Designing a minibinder against a Micromonospora minor tail protein

The target was a minor tail protein from Micromonospora, possibly a single domain of it: MPVVPETKPAWANGIDALNSTNLNAYVRDPLRFLMRKPAAKVRQSVTQSFTSGTWTAVLFGVEDFDTDLDGIGGHSTSSSTSRYTARYPGLYLCGGGISWANNTTGRRGVRWAVNGSSVLGTEVLIQSTAGANVNSVVARTTLIYLDIGDYVELYAMQDSGAALGTAVTADNQPAMSVTWDRMVAS

The starting minibinder was: SKMSAEEFFDMKSKYPEEQRALERAFLKFKREHGGEIEVDDLTDEHLKEIARETAKRLNIEVDFQ

The predicted pose of the binder on its target:
Amino acid sequence: MPVVPETKPAWANGIDALNSTNLNAYVRDPLRFLMRKPAAKVRQSVTQSFTSGTWTAVLFGVEDFDTDLDGIGGHSTSSSTSRYTARYPGLYLCGGGISWANNTTGRRGVRWAVNGSSVLGTEVLIQSTAGANVNSVVARTTLIYLDIGDYVELYAMQDSGAALGTAVTADNQPAMSVTWDRMVAS
Amino acid sequence: SKMSAEEFFDMKSKYPEEQRALERAFLKFKREHGGEIEVDDLTDEHLKEIARETAKRLNIEVDFQ
């Protein structure tokens, strides 16, 4: 469903403006959505191996939650586990990060992608550092517009010259969080 | 200068500011009335109070009938 166009309609005075029907439709129903905003927090608990030099979507097999008004959610733990797929249009606040197994060579990167294409202004690149679990990279926290059916993913890259896995011990598990923030004015 | 109640109620999908004002009005209501009232439990008088607070936060005078 596309964003509803902004309008300034001509209004006629209504006799029933504060009746139960209008209060439910225009106060209660919007509040139900706003109190149950689409939101998910997902984590990786099984190491994912990354090919050197290739940007690859991070897989998330664990859900802390994936909730919305309908109770359906936007993430799956069984297929395409990298994706959060929007069921409601709007600006989604996205945050997350990844941790890498210890390796001192090359760079480590993350970025956001929508429908497989990178989102401008979201790429982070750092030089690796020594030490187990010290190669953590935080994704930029940012608002990303998603229409219904669009999906957002966290992409990651390493260029150590060999395959490199993620670090998935409890406190450093790669994670992604998304929450619906607001409609976009049209 | 006064917006009709129908104009006010049509705002729910127009602007982020109206959505935020409605959300903030409800959260204020919850704090002032014990914190445990859920949306489904609101009475018509509660909904009117929330609508009035929403209009106040938007700096809009509304003619509620």

All structures and binding outcomes here came from computational prediction, and none was measured.

1. Swapping Q to Y at position 19, in the binder's second helix, gave a poorer predicted binder. Q19 had rested against target L34 and M183 and hydrogen-bonded to the M183 backbone. Tyrosine met target P30 instead, and the binder shifted, losing first-helix contacts with target W11 and L18. The ring probably could not fit where the slimmer amide had. The starting sequence remained the working design.

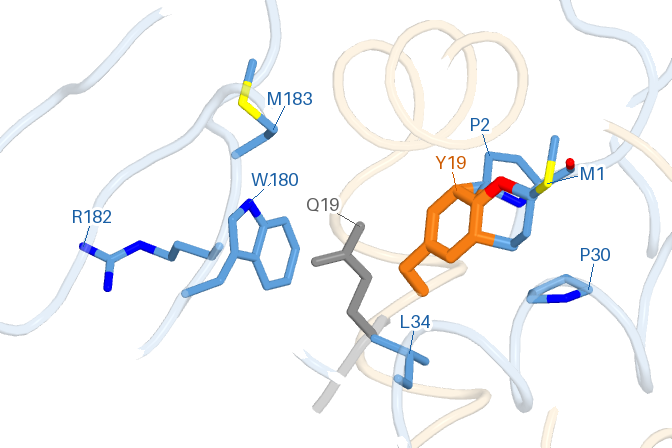
Q to Y at position 19, with the old side chain gray, the new one orange, and target residues including P30, L34 and M183 blue. Here and below, any dashes link polar atoms that lie close in one sampled model; a bond that most other predictions lack is treated as absent in the text.

2. With P to V at position 16 in the second helix and K to V at position 48 in the third, binding was predicted to weaken. Both valines kept the old target partners, R182 for position 16 and L18 and L23 for position 48, but binder Q19 lost its hydrogen bond. Valine's modest helix propensity may have contributed. Neither swap was kept.

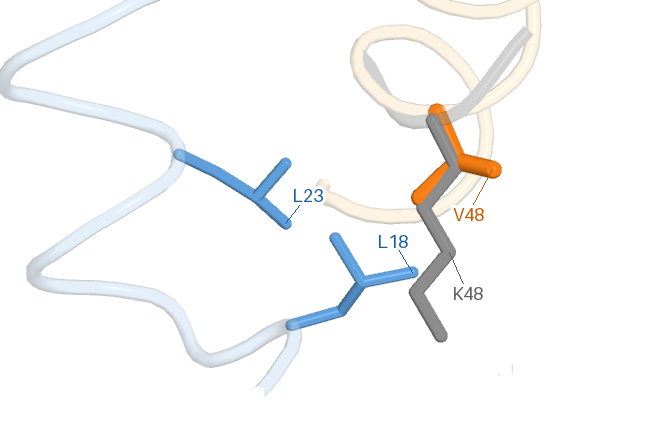
K to V at position 48, beside target L18 and L23.

3. Combining S to G at position 13 in the first helix with F to W at position 64 in the tail produced a better predicted binder, which became the working design. S13 had lacked a steady contact, and glycine only grazed target E6 and A185 as the binder shifted. W64 lay against target L18, as phenylalanine had. The larger ring may have covered that leucine better, but the swaps were not separated here.

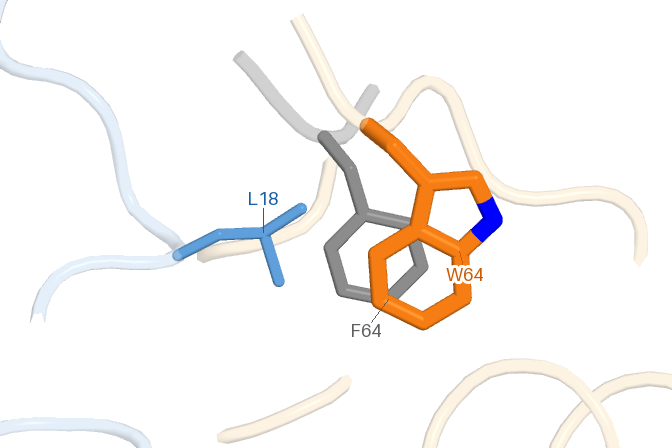
F to W at position 64, beside target L18.

4. Changing G to Q at position 13 left predicted binding about the same. Glutamine made fuller contact with target E6, and in the shifted pose binder K12 gained a hydrogen bond to the target Y26 backbone while binder Q19 lost its own. Gains and losses may have cancelled, and G13 stayed.

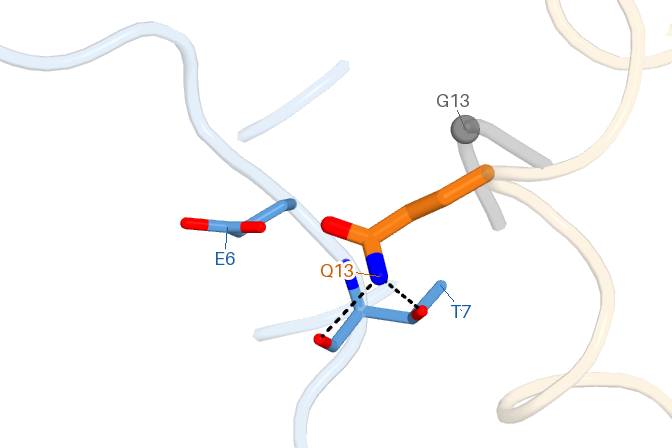
G to Q at position 13, near target E6 and T7.

5. A variant with K to M at position 12 and K to W at position 14, both in the first helix, was predicted to bind more tightly. K14 had lacked a steady partner, whereas tryptophan settled among the nonpolar target residues V4, P5, P30, L34 and M183. Position 12 left target E6 and Y26, and the repositioned backbone of binder residues 10 to 12 hydrogen-bonded to target K8. Either swap could have helped, and both were carried forward.

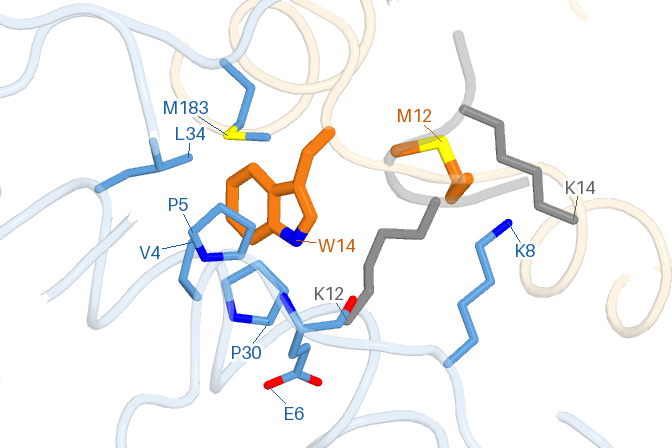
K to W at position 14 and K to M at position 12, with the old binder overlaid on the new pose, near target V4, P5, K8, P30, L34 and M183.

6. Reverting W to K at position 14 made the design more likely to bind, by the model. The tryptophan's nonpolar contacts gave way to a hydrogen bond between the backbones of K14 and target S186. Binder P16 gained target M183 and A185, and binder Q19 also met M183, so removing the bulky ring may have let the second helix settle. This became the working design. It differed from variant 3 only by M12, which isolated that swap as beneficial, although M12 now had no steady contact to explain why.

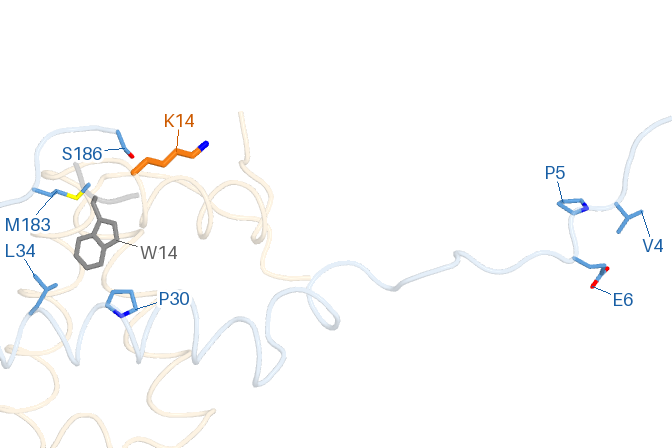
W to K at position 14, near target V4, P5, M183 and S186.

7. Pairing E to Q at position 6 in the first helix with W to F at position 64 weakened predicted binding. Binder E6 had only brushed target A17, while Q6 reached target W11. F64 still touched target L18, but binder K14 lost its backbone bond. The smaller ring may have covered the leucine less well, though Q6 could also have been responsible. Both swaps were dropped.

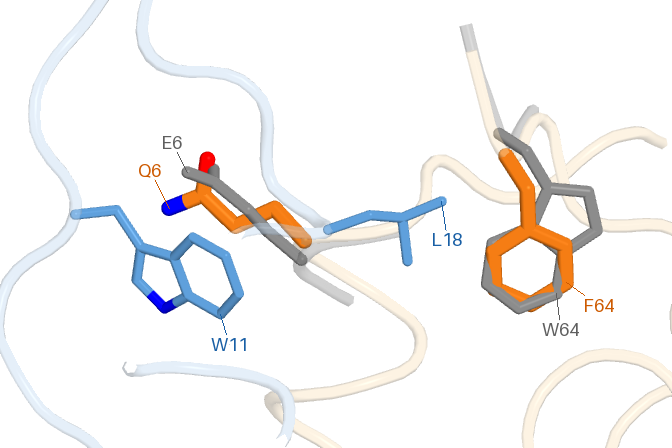
W to F at position 64 and E to Q at position 6, with the old binder overlaid on the new pose, beside target W11 and L18.

8. The same E to Q at position 6, now with D to E at position 40 in the loop after the second helix, gave a poorer predicted binder and was set aside. Q6 again met target W11. D40 had formed salt bridges with target R32 and R36, whereas glutamate only skimmed target R28 and R32. The charge was unchanged, so the longer side chain probably misplaced the carboxylate, although its effect was not isolated.

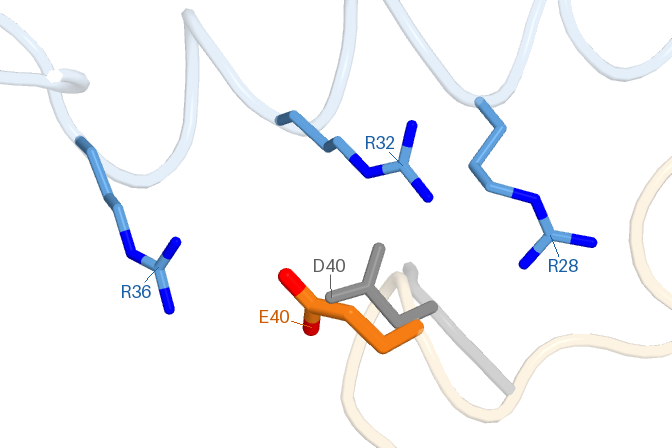
D to E at position 40, among target R28, R32 and R36.

9. Swapping L to F at position 42 in that loop and W to Y at position 64 made binding far less likely, by the model. F42 preserved the backbone hydrogen bond to target R28, and Y64 kept target L18 while adding a backbone bond to target A17. Elsewhere, binder F9, K14 and P16 lost target L18, S186 and M183, respectively. Those losses may have outweighed the new bond, and the working design stood.

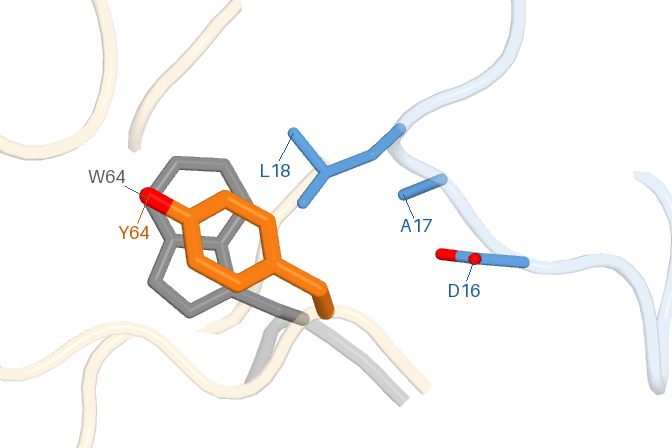
W to Y at position 64, beside target D16, A17 and L18.

10. With Y to W at position 15, between the first two helices, and D to N at position 44 in the third, the variant was predicted to bind far more weakly. Y15 had leaned on target A185, which tryptophan scarcely reached, and neighboring binder K14 and P16 lost their hold on the target's C-terminal end. N44 kept the hydrogen bond to target S20 and the contact with L23, but fitted less closely against the serine. Either the added bulk or the lost charge could have mattered, and neither swap was kept.

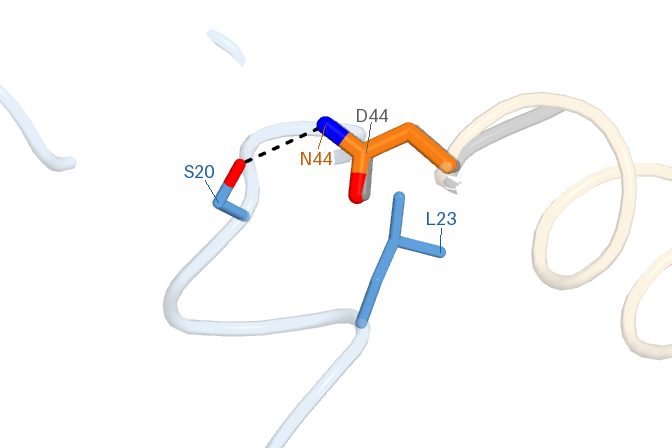
D to N at position 44, beside target S20 and L23.

11. A lone swap of F to I at position 9, in the first helix, yielded a poorer predicted binder. Isoleucine retained target L18 and Y26 and traded N22 for W11, while binder K14, P16 and L22 each lost contact with a partner. A flat ring probably seated this helix better than a branched side chain did, and F9 stayed.

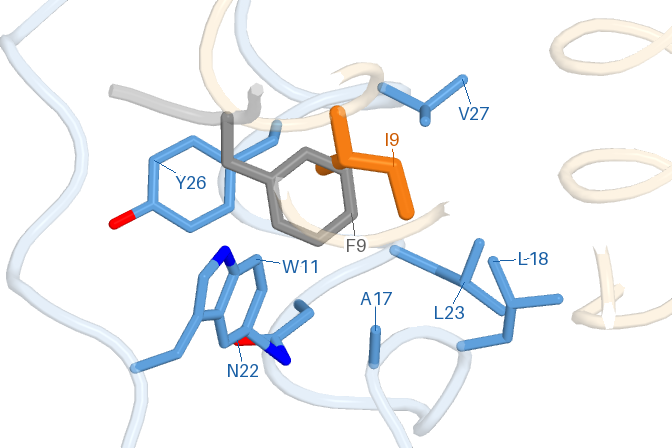
F to I at position 9, among target W11, L18, N22 and Y26.

12. Together, F to Y at position 9 and L to I at position 27 in the second helix weakened predicted binding greatly. Tyrosine left target L18, reached K8 and W11, and hydrogen-bonded to the A17 backbone. Isoleucine lost the contact that L27 had made with target M35. The new polar bond apparently did not repay the lost nonpolar packing, and the pair was discarded.

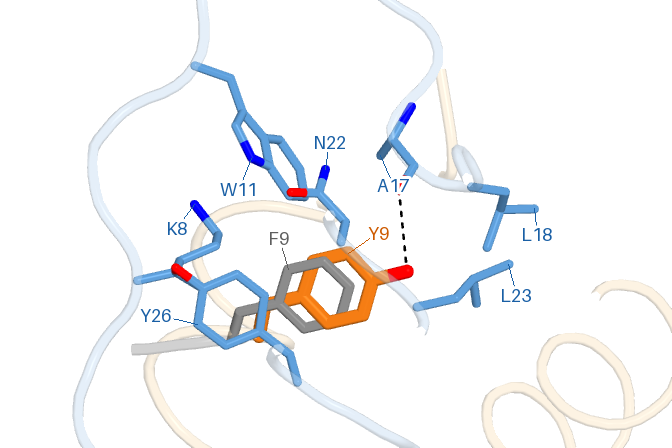
F to Y at position 9, among target K8, W11, A17, L18 and Y26.

13. Tried again, now alongside M12, G to Q at position 13 made no real difference to predicted binding. Glycine had only grazed target M183 and S186, while glutamine rested on target Y26. As in variant 4, an added contact here seemed to matter little, so G13 remained.

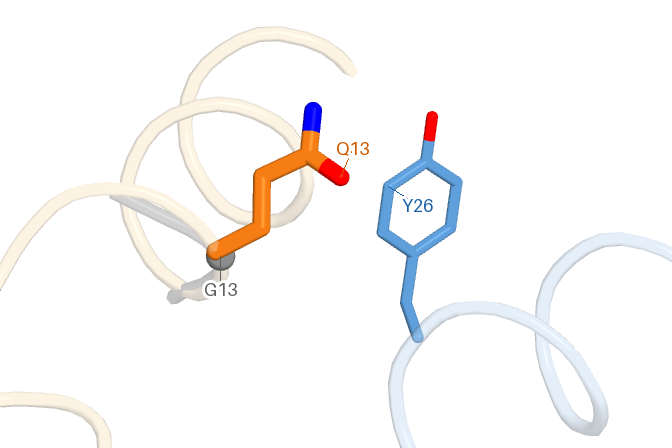
G to Q at position 13, beside target Y26.

14. Combining F to Y at position 9 with L to Y at position 22 in the second helix gave a far poorer predicted binder. Y9 again lost target L18, and this time N22 too. Binder L22 had sat against target P30 and L31, and tyrosine added V27, L34 and a hydrogen bond to the Y26 backbone. However, binder K14, P16 and Q19 all lost contacts, suggesting that the larger ring disturbed its neighbors. The blame could not be divided, and neither swap was retained.

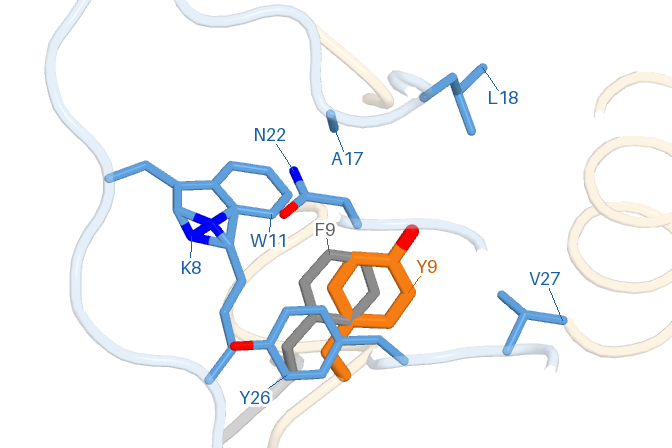
F to Y at position 9, among target K8, W11, L18, N22 and Y26.

15. A variant carrying Y to D at position 15 and W to F at position 64 was less likely to bind, by the model, and was dropped. Aspartate gave up target A185 and hardly reached M183, plausibly because a short, charged group suited those nonpolar residues poorly. F64 kept target L18 and added W11 as the binder shifted. Every replacement of W64 had fared worse, but always in company with another swap.

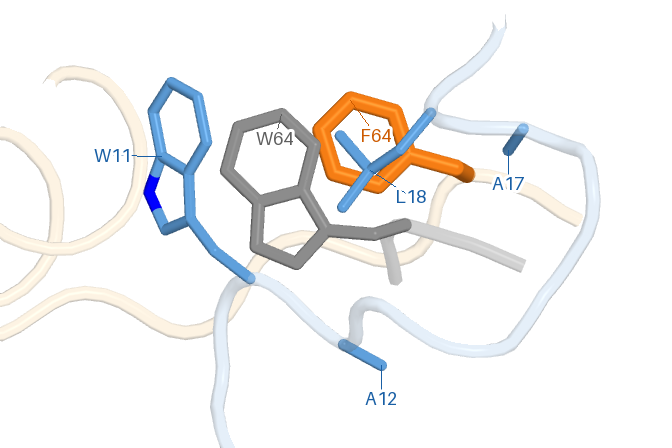
W to F at position 64, with the old binder overlaid on the new pose, near target W11 and L18.

16. On its own, L to F at position 22 was predicted to make binding far weaker. Phenylalanine kept target P30 and L31 and added V27, but binder K14, P16 and L27 lost target S186, M183 and M35, respectively. As with tyrosine, a ring here gained contacts locally while others disappeared, suggesting a site sized for leucine. L22 stayed.

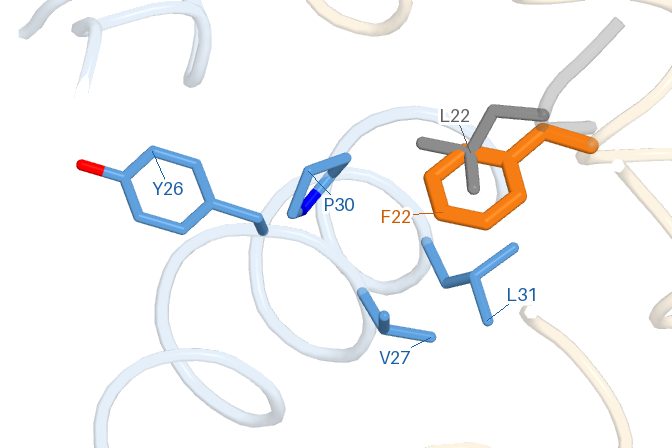
L to F at position 22, among target Y26, V27, P30 and L31.

The best design overall was variant 6, a far better predicted binder than the start, with a confidently modelled interface. It carried K to M at position 12, S to G at position 13 and F to W at position 64: SKMSAEEFFDMMGKYPEEQRALERAFLKFKREHGGEIEVDDLTDEHLKEIARETAKRLNIEVDWQ

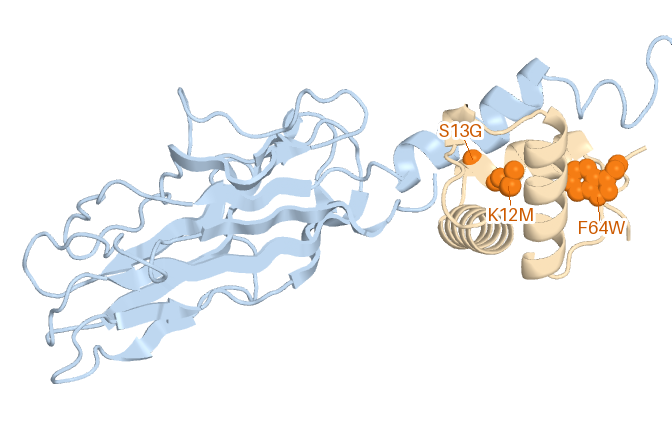
The whole final complex, with the target pale blue, the binder pale orange, and side chains that differ from the start as orange spheres.

The predictions favored a nonpolar binder face, with L22, F26, L27, V39, L47 and I50 covering target L23, V27, P30, L31 and M35. Target L18 was best served by phenylalanine at binder position 9 and probably tryptophan at 64, with binder K48 alongside. Around that core, the favored design paired binder D40 with target R32 and R36, binder E23 with target K37, and binder D44 with target S20, while the backbone at positions 39 and 42 held target R28. Binder K14, Y15, P16 and Q19 engaged the target's C-terminal end. Methionine was preferred to lysine at position 12, and position 13 accepted glycine or glutamine.

The predictions disfavored aromatic rings at positions 19 and 22, tryptophan at 14 and isoleucine at 9. Less certainly, since these came in paired swaps, they also disfavored tyrosine at 9, a longer acid at 40 and replacing Y15. A new local contact was generally a poor trade when it loosened the modelled fit elsewhere.